# Designing a minibinder for an OsmC family peroxiredoxin

The target is a bacterial OsmC family peroxiredoxin. Its site comprises neighboring strands, an adjoining loop and the C-terminus.

Target sequence: MTRPRRFRNLPCNFRAARAPPTAAPPCAPPRPFAHRARTEAPLSDLRFSVRVNSRPDGRCDVRVRKRGFEVGVPLSFDSAYDGVTALEQFLGALGADLAGGLLARARKRRVEIEAIEASVEAALNNPLAYLDVVGEAGTTAIEQISARVYISSFAAEADIRMLWDEMLERSPLVNTLKAAVRLDLSFKISL

Starting binder, 63 residues: MFFYVDRAALKGMSDAEVIEYADEQLREHEENGDMTPEELEKARAYLYRKVDRYFRRRRREEQ

Folding the sequences together gives this model.
Amino acid sequence: MTRPRRFRNLPCNFRAARAPPTAAPPCAPPRPFAHRARTEAPLSDLRFSVRVNSRPDGRCDVRVRKRGFEVGVPLSFDSAYDGVTALEQFLGALGADLAGGLLARARKRRVEIEAIEASVEAALNNPLAYLDVVGEAGTTAIEQISARVYISSFAAEADIRMLWDEMLERSPLVNTLKAAVRLDLSFKISL
Amino acid sequence: MFFYVDRAALKGMSDAEVIEYADEQLREHEENGDMTPEELEKARAYLYRKVDRYFRRRRREEQ
């Protein structure tokens, strides 16, 4: 088994404040779904929603329906730090979206995939600016995301390629990020 | 448990070459010390099941 190489997290500590969301504009009527057997919800009700609460120590709790998870303090590059930062959870969400989207497409197409592992890394435009190093130019934006997805399957490569392409086309995360971030997303087929 | 073996690398290999390739992959992990003995034993069992399925599929395709 090949493990991806990673930088160790370095100690870094700062706090970020979060603002509540603003209200949406009124007055647009929802578009009804014509002749559907399954849902009566207006399109405006089809939204994703989470709640975030800060803690005194700078960590946050995120709640989605009846589930929750902790988000660690930003800018922790300390490998001994036990929190998972917002940036790391963002990368994990992208990796999970790639793997889960691929499995969903495979199920629909009846292509067997036994397992998926993904490695996701990001590069900031200037990590020193992110660390508040005085005099640093550039931005704190993510400049590039690289993802390698390892797919255990006996299916033909052309079938896996088709699933991959369909998954990328339909992913809200990929379609949102590609306009702002250089995405290097690839797969390898394993036994 | 996931154990990556590049499927494309096996193309054109004889059965004996595939087995040697699989053993080499396990040997590299053992030498690197990046797996415990328990993890290595699970990886060996996993890998040999995958190799056996690969051989069965390859024989069907040769017909």

All structures and effects here are computed, not measured. Each mutant is made from and compared with the working design, the best so far. Mutated residues are the binder's, and the residues they touch are the target's.

## The second helix and the N-terminal loop

Q: In M35D/R53D, Met35 grazes Met1, while Arg53 salt-bridges Glu114 and touches Phe154. Is binding likely strengthened, weakened or preserved?

A: Preserved, by this estimate, so the working design stays. Asp35 has no steady contact, and Asp53 keeps only Phe154 as the pose shifts. That salt bridge seems dispensable.

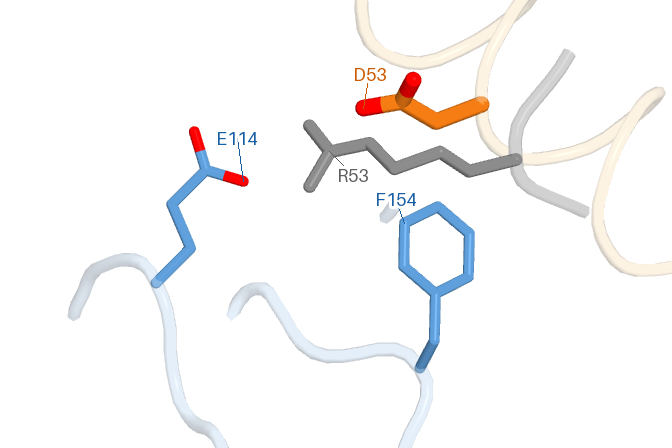
R53D beside target Glu114 and Phe154, with the old side chain gray, the new one orange and the target blue. The close-ups each come from a single predicted structure, whose polar contacts are dashed; the discussion ignores those that don't recur across predictions.

Q: F2L/L10Y replaces Phe2, which lies across Ala115, Ile116, Glu117, Tyr150, Ser152 and Ser190, and Leu10, which touches Leu191. Does it leave binding unchanged?

A: No, predicted binding falls sharply. No reliable pose emerges, so the cause is unclear.

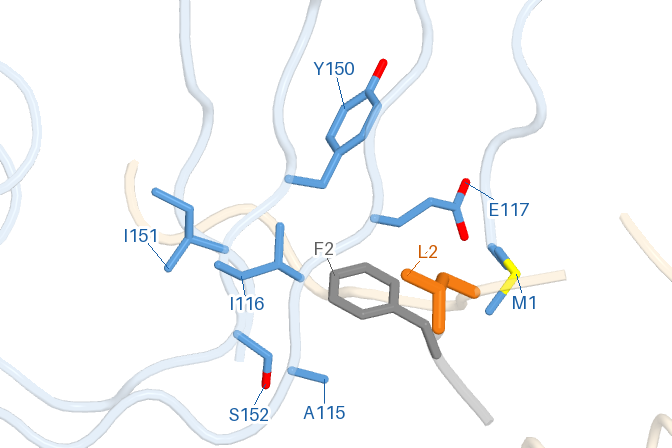
F2L overlaid on the earlier pose, near target Ala115, Tyr150 and Ser152.

Q: In F3L/K50M, Phe3 brushes Ser190. Lys50 salt-bridges Glu114, hydrogen-bonds to Ser152 and Leu191's backbone, and touches Phe154 and Leu191. Which way does affinity shift?

A: Sharply upward, by prediction, and this becomes the working design. Leu3 still brushes Ser190. Met50 rests against Glu114, Phe154 and Leu191, and the binder's Phe2 and Arg7 gain hydrogen bonds. Burying a neutral side chain here probably costs less than burying a charge, though Leu3 may contribute.

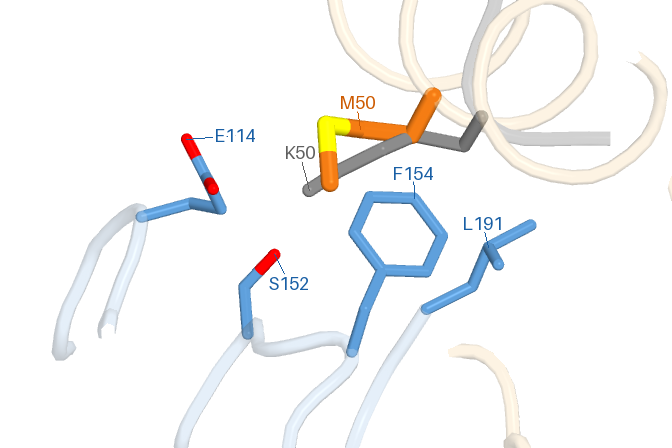
K50M among target Glu114, Ser152, Phe154 and Leu191.

Q: Y4K/M50R replaces that Met50 and also Tyr4, which lies against Tyr150, Lys188 and Ser190. Keep, cut or indifferent?

A: Cut; predicted binding is far worse. Lys4 salt-bridges Glu117 but leaves Lys188 and Ser190. Arg50 salt-bridges Glu112 and Glu114, while the binder's Phe2 and Val5 lose backbone hydrogen bonds. Charge pairs apparently cannot replace the earlier fit.

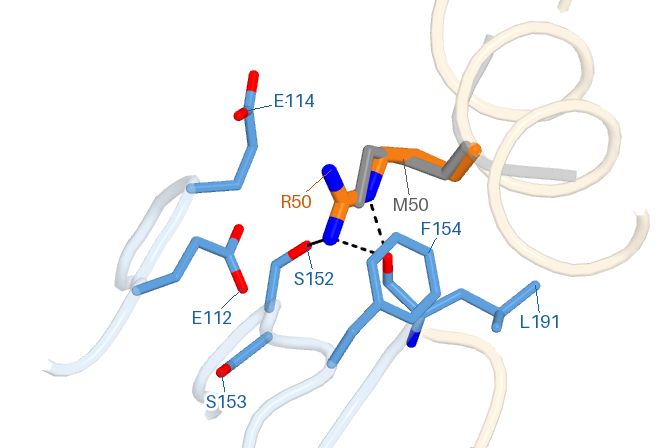
M50R near target Glu112, Glu114, Phe154 and Leu191.

Q: In F2M/Y54L, Phe2 covers the strands around Ala115 and Tyr150, and Tyr54 touches Phe154 and Leu191. What is your estimate for binding?

A: It strengthens, by this estimate, giving a new working design. Met2 retains Ala115, Ile116, Tyr150 and Ser152 but loses Glu117. Leu54 keeps both partners. Slimmer hydrophobic side chains may fit better, but neither mutation is isolated.

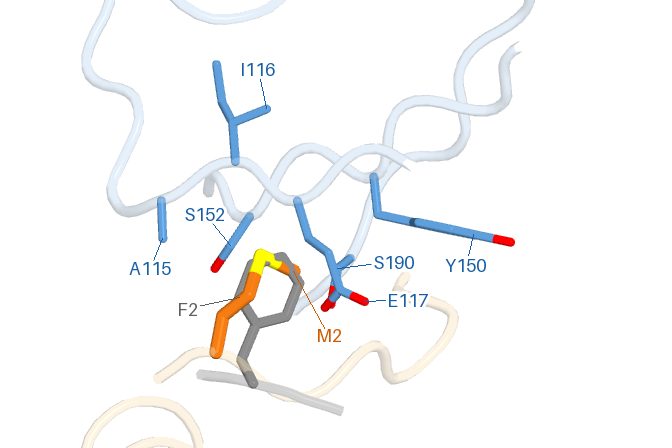
F2M against target Ala115, Ile116, Tyr150 and Ser152.

## The strands and the C-terminal leucine

Q: Y4R/D6N replaces Tyr4, beside Tyr150, Lys188 and Ser190, and Asp6, which grazes Ile189. Does binding stay the same?

A: No, predicted binding drops steeply, without a dependable pose. Losing the ring's packing is a plausible cause.

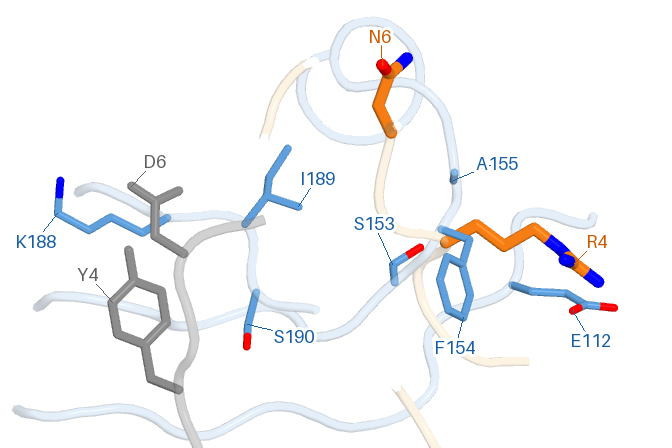
Y4R/D6N overlaid on the earlier pose, near target Lys188, Ile189 and Ser190.

Q: Y4Q/L54N changes the same Tyr4 along with Leu54, which touches Phe154 and Leu191. Where does affinity go?

A: Far downward, by prediction, and the pose is uncertain. Polar amides may cover these surfaces poorly.

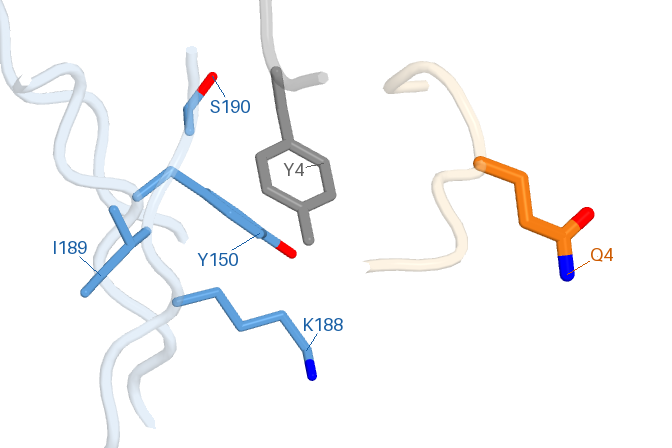
Y4Q overlaid on the earlier pose, near target Tyr150, Lys188 and Ser190.

Q: In G12K/Y46H, Gly12 has no steady contact, while Tyr46 touches Glu114 and Ala115 and hydrogen-bonds to Ser152. What is your call?

A: Cut; modelled binding worsens. Lys12 stays clear of the target. His46 keeps Glu114 and the hydrogen bond but misses Ala115, perhaps because its ring is smaller.

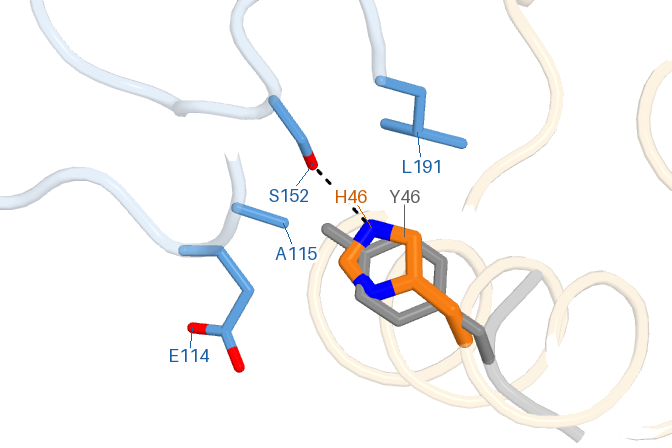
Y46H near target Glu114, Ala115 and Ser152.

Q: In M1G/L10S, Met1 has no lasting contact and Leu10 leans on Leu191. Is binding strengthened, weakened or preserved?

A: Greatly weakened, by this estimate. Gly1 grazes Glu117, and Ser10 hardly reaches Leu191. Lost hydrophobic cover is the likelier explanation.

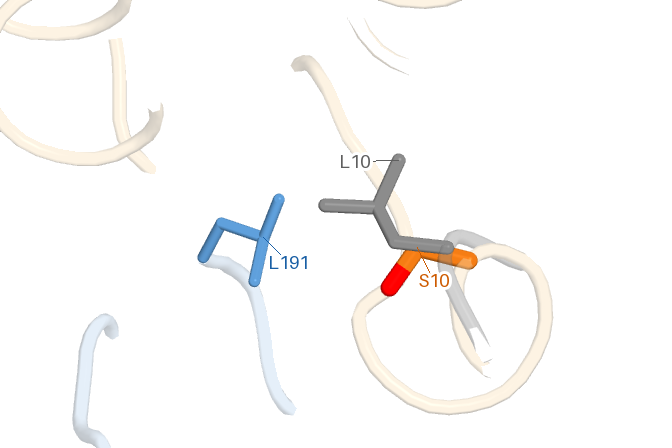
L10S beside target Leu191.

Q: A9L/Y46H changes Ala9, which has no steady partner, and Tyr46, which meets Glu114, Ala115 and Ser152. Is binding unchanged?

A: No, predicted binding goes down. Leu9 finds no partner, the pose shifts, and His46 again misses Ala115. Similar losses with different companion mutations implicate Y46H.

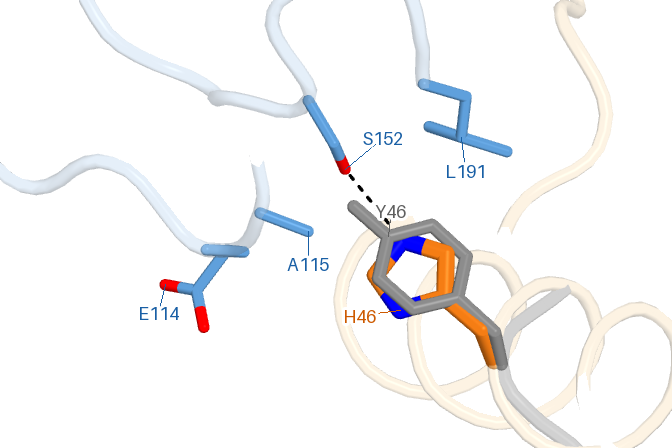
Y46H near target Glu114, Ala115 and Ser152, with the old binder overlaid on the new pose.

## Around Phe154 and Ser152

Q: In D6F/M50K, Asp6 skims Ile189, and Met50 touches Glu114, Phe154 and Leu191. Which direction does affinity take?

A: Steeply downward, by prediction. Lys50 regains its salt bridge and hydrogen bonds. Phe6 reaches Tyr150, Lys188 and Ser190, while the binder's Tyr4 loses Lys188. Both burying a charge and crowding Tyr4 could hurt.

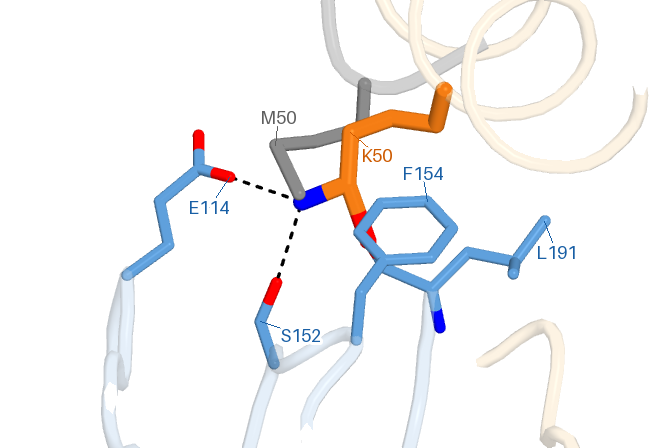
M50K among target Glu114, Ser152, Phe154 and Leu191.

Q: In M2L/R7V, Met2 touches Ala115, Ile116, Tyr150 and Ser152. Arg7 hydrogen-bonds to the backbones of Ser153, Phe154, Ala155 and Ile189, and lies along Ile189 through Leu191. Keep, cut or indifferent?

A: Cut; predicted binding is much worse, with no trustworthy pose. Valine cannot supply arginine's side-chain hydrogen bonds, which probably matters, though Leu2 may share the blame.

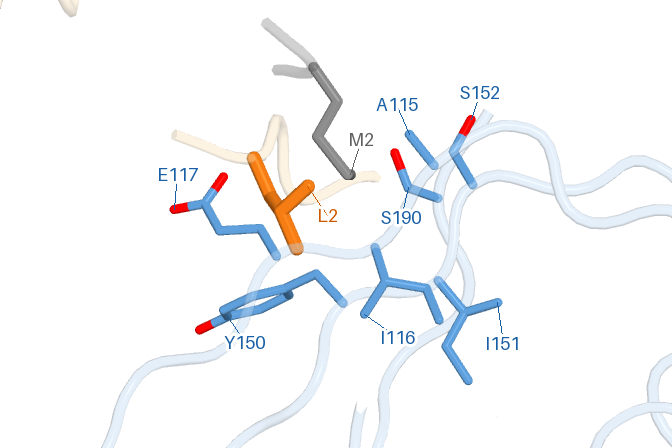
M2L overlaid on the earlier pose, near target Ala115, Ile116, Tyr150 and Ser152.

Q: M2L/L3T changes that same Met2 and Leu3, which brushes Ser190. How do you expect binding to respond?

A: It weakens, by this estimate. Thr3 still brushes Ser190, but Leu2 misses Ile116. Branched leucine may lack the reach of methionine or phenylalanine.

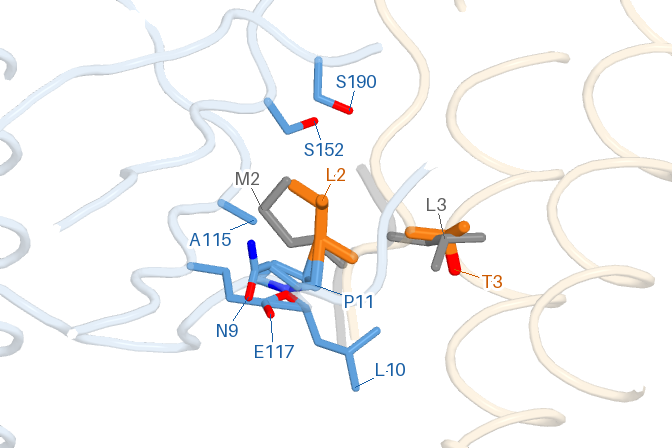
M2L/L3T near target Ala115, Ser152 and Ser190, with the old binder overlaid on the new pose.

Q: In R49L/M50Y, Arg49 salt-bridges Glu114, and Met50 sits against Glu114, Phe154 and Leu191. Does binding hold steady?

A: No, computed binding plunges, and no convincing pose appears. Tyrosine may be too bulky here, or the lost salt bridge may matter.

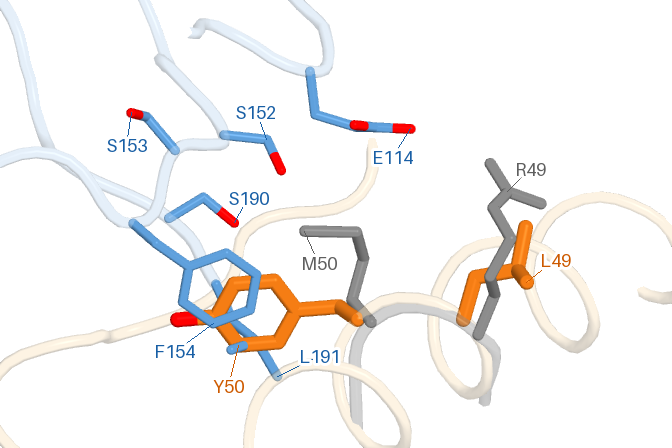
R49L/M50Y overlaid on the earlier pose, near target Glu114, Phe154 and Leu191.

Q: R7W/V51R replaces Arg7, bonded to the backbone from Ser153 to Ala155, and Val51, which grazes Leu191. Which way does affinity move?

A: Far downward, by prediction, with the pose unresolved. Tryptophan probably cannot reproduce arginine's bonding, and Arg51 may add an awkward charge.

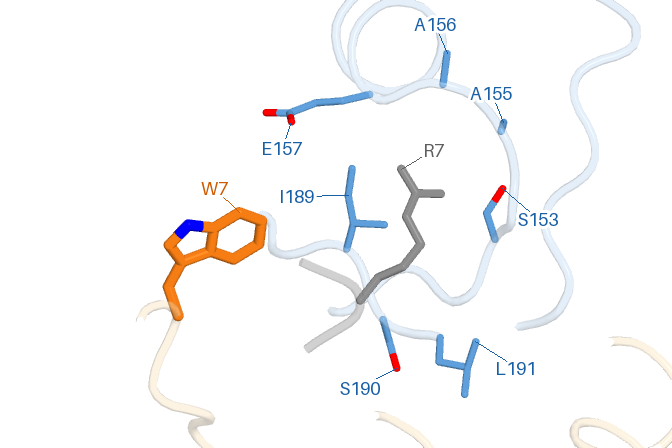
R7W overlaid on the earlier pose, near target Ser153, Ala155 and Ile189.

Q: In Y4F/L10K, Tyr4 meets Tyr150, Lys188 and Ser190, and Leu10 meets Leu191. What is your call?

A: Cut; predicted binding is far worse, without a reliable pose. Lysine may suit Leu191 poorly, but a role for tyrosine's hydroxyl cannot be excluded.

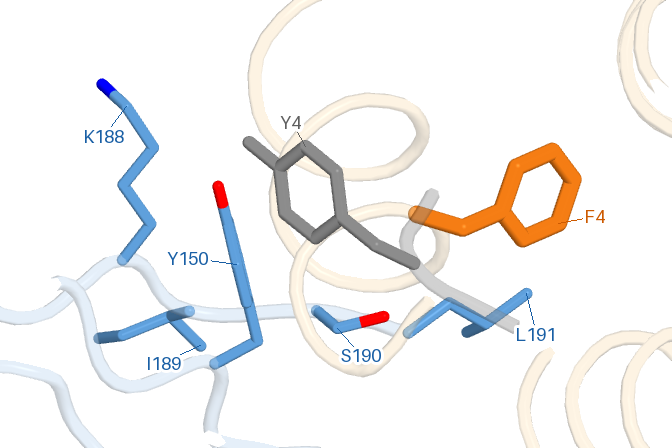
Y4F overlaid on the earlier pose, near target Tyr150, Lys188 and Ser190.

## What this target wants

The best design carries F2M/F3L/K50M/Y54L and is predicted, with a confident interface, to bind far better than the start.

Final binder: MMLYVDRAALKGMSDAEVIEYADEQLREHEENGDMTPEELEKARAYLYRMVDRLFRRRRREEQ

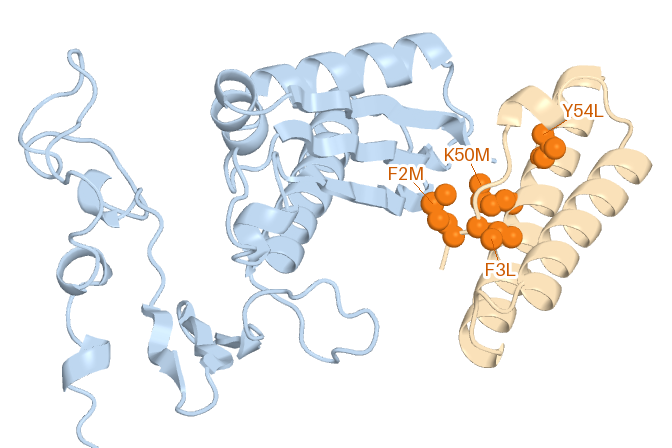
The final complex, with the target pale blue, the binder pale orange and the changed side chains as orange spheres.

The predictions favor hydrophobic cover for the target's Phe154 and Leu191: flexible, neutral Met50 and Leu54 on both, with Leu10 on Leu191. Along the strands, they favor Met2 and the tyrosines at binder positions 4 and 46. The polar anchors are the binder's Arg7, bonded to the target loop's backbone, and Val5, whose backbone pairs with the target's C-terminus. The binder's Arg49 and Arg53 pair with the target's Glu114, though the Arg53 bridge appears optional.

The predictions disfavor charge or a bulky ring at binder position 50, leucine at 2, histidine at 46, and replacing Tyr4, Arg7 or Leu10. Because mutations came in pairs, each single-position preference remains an inference.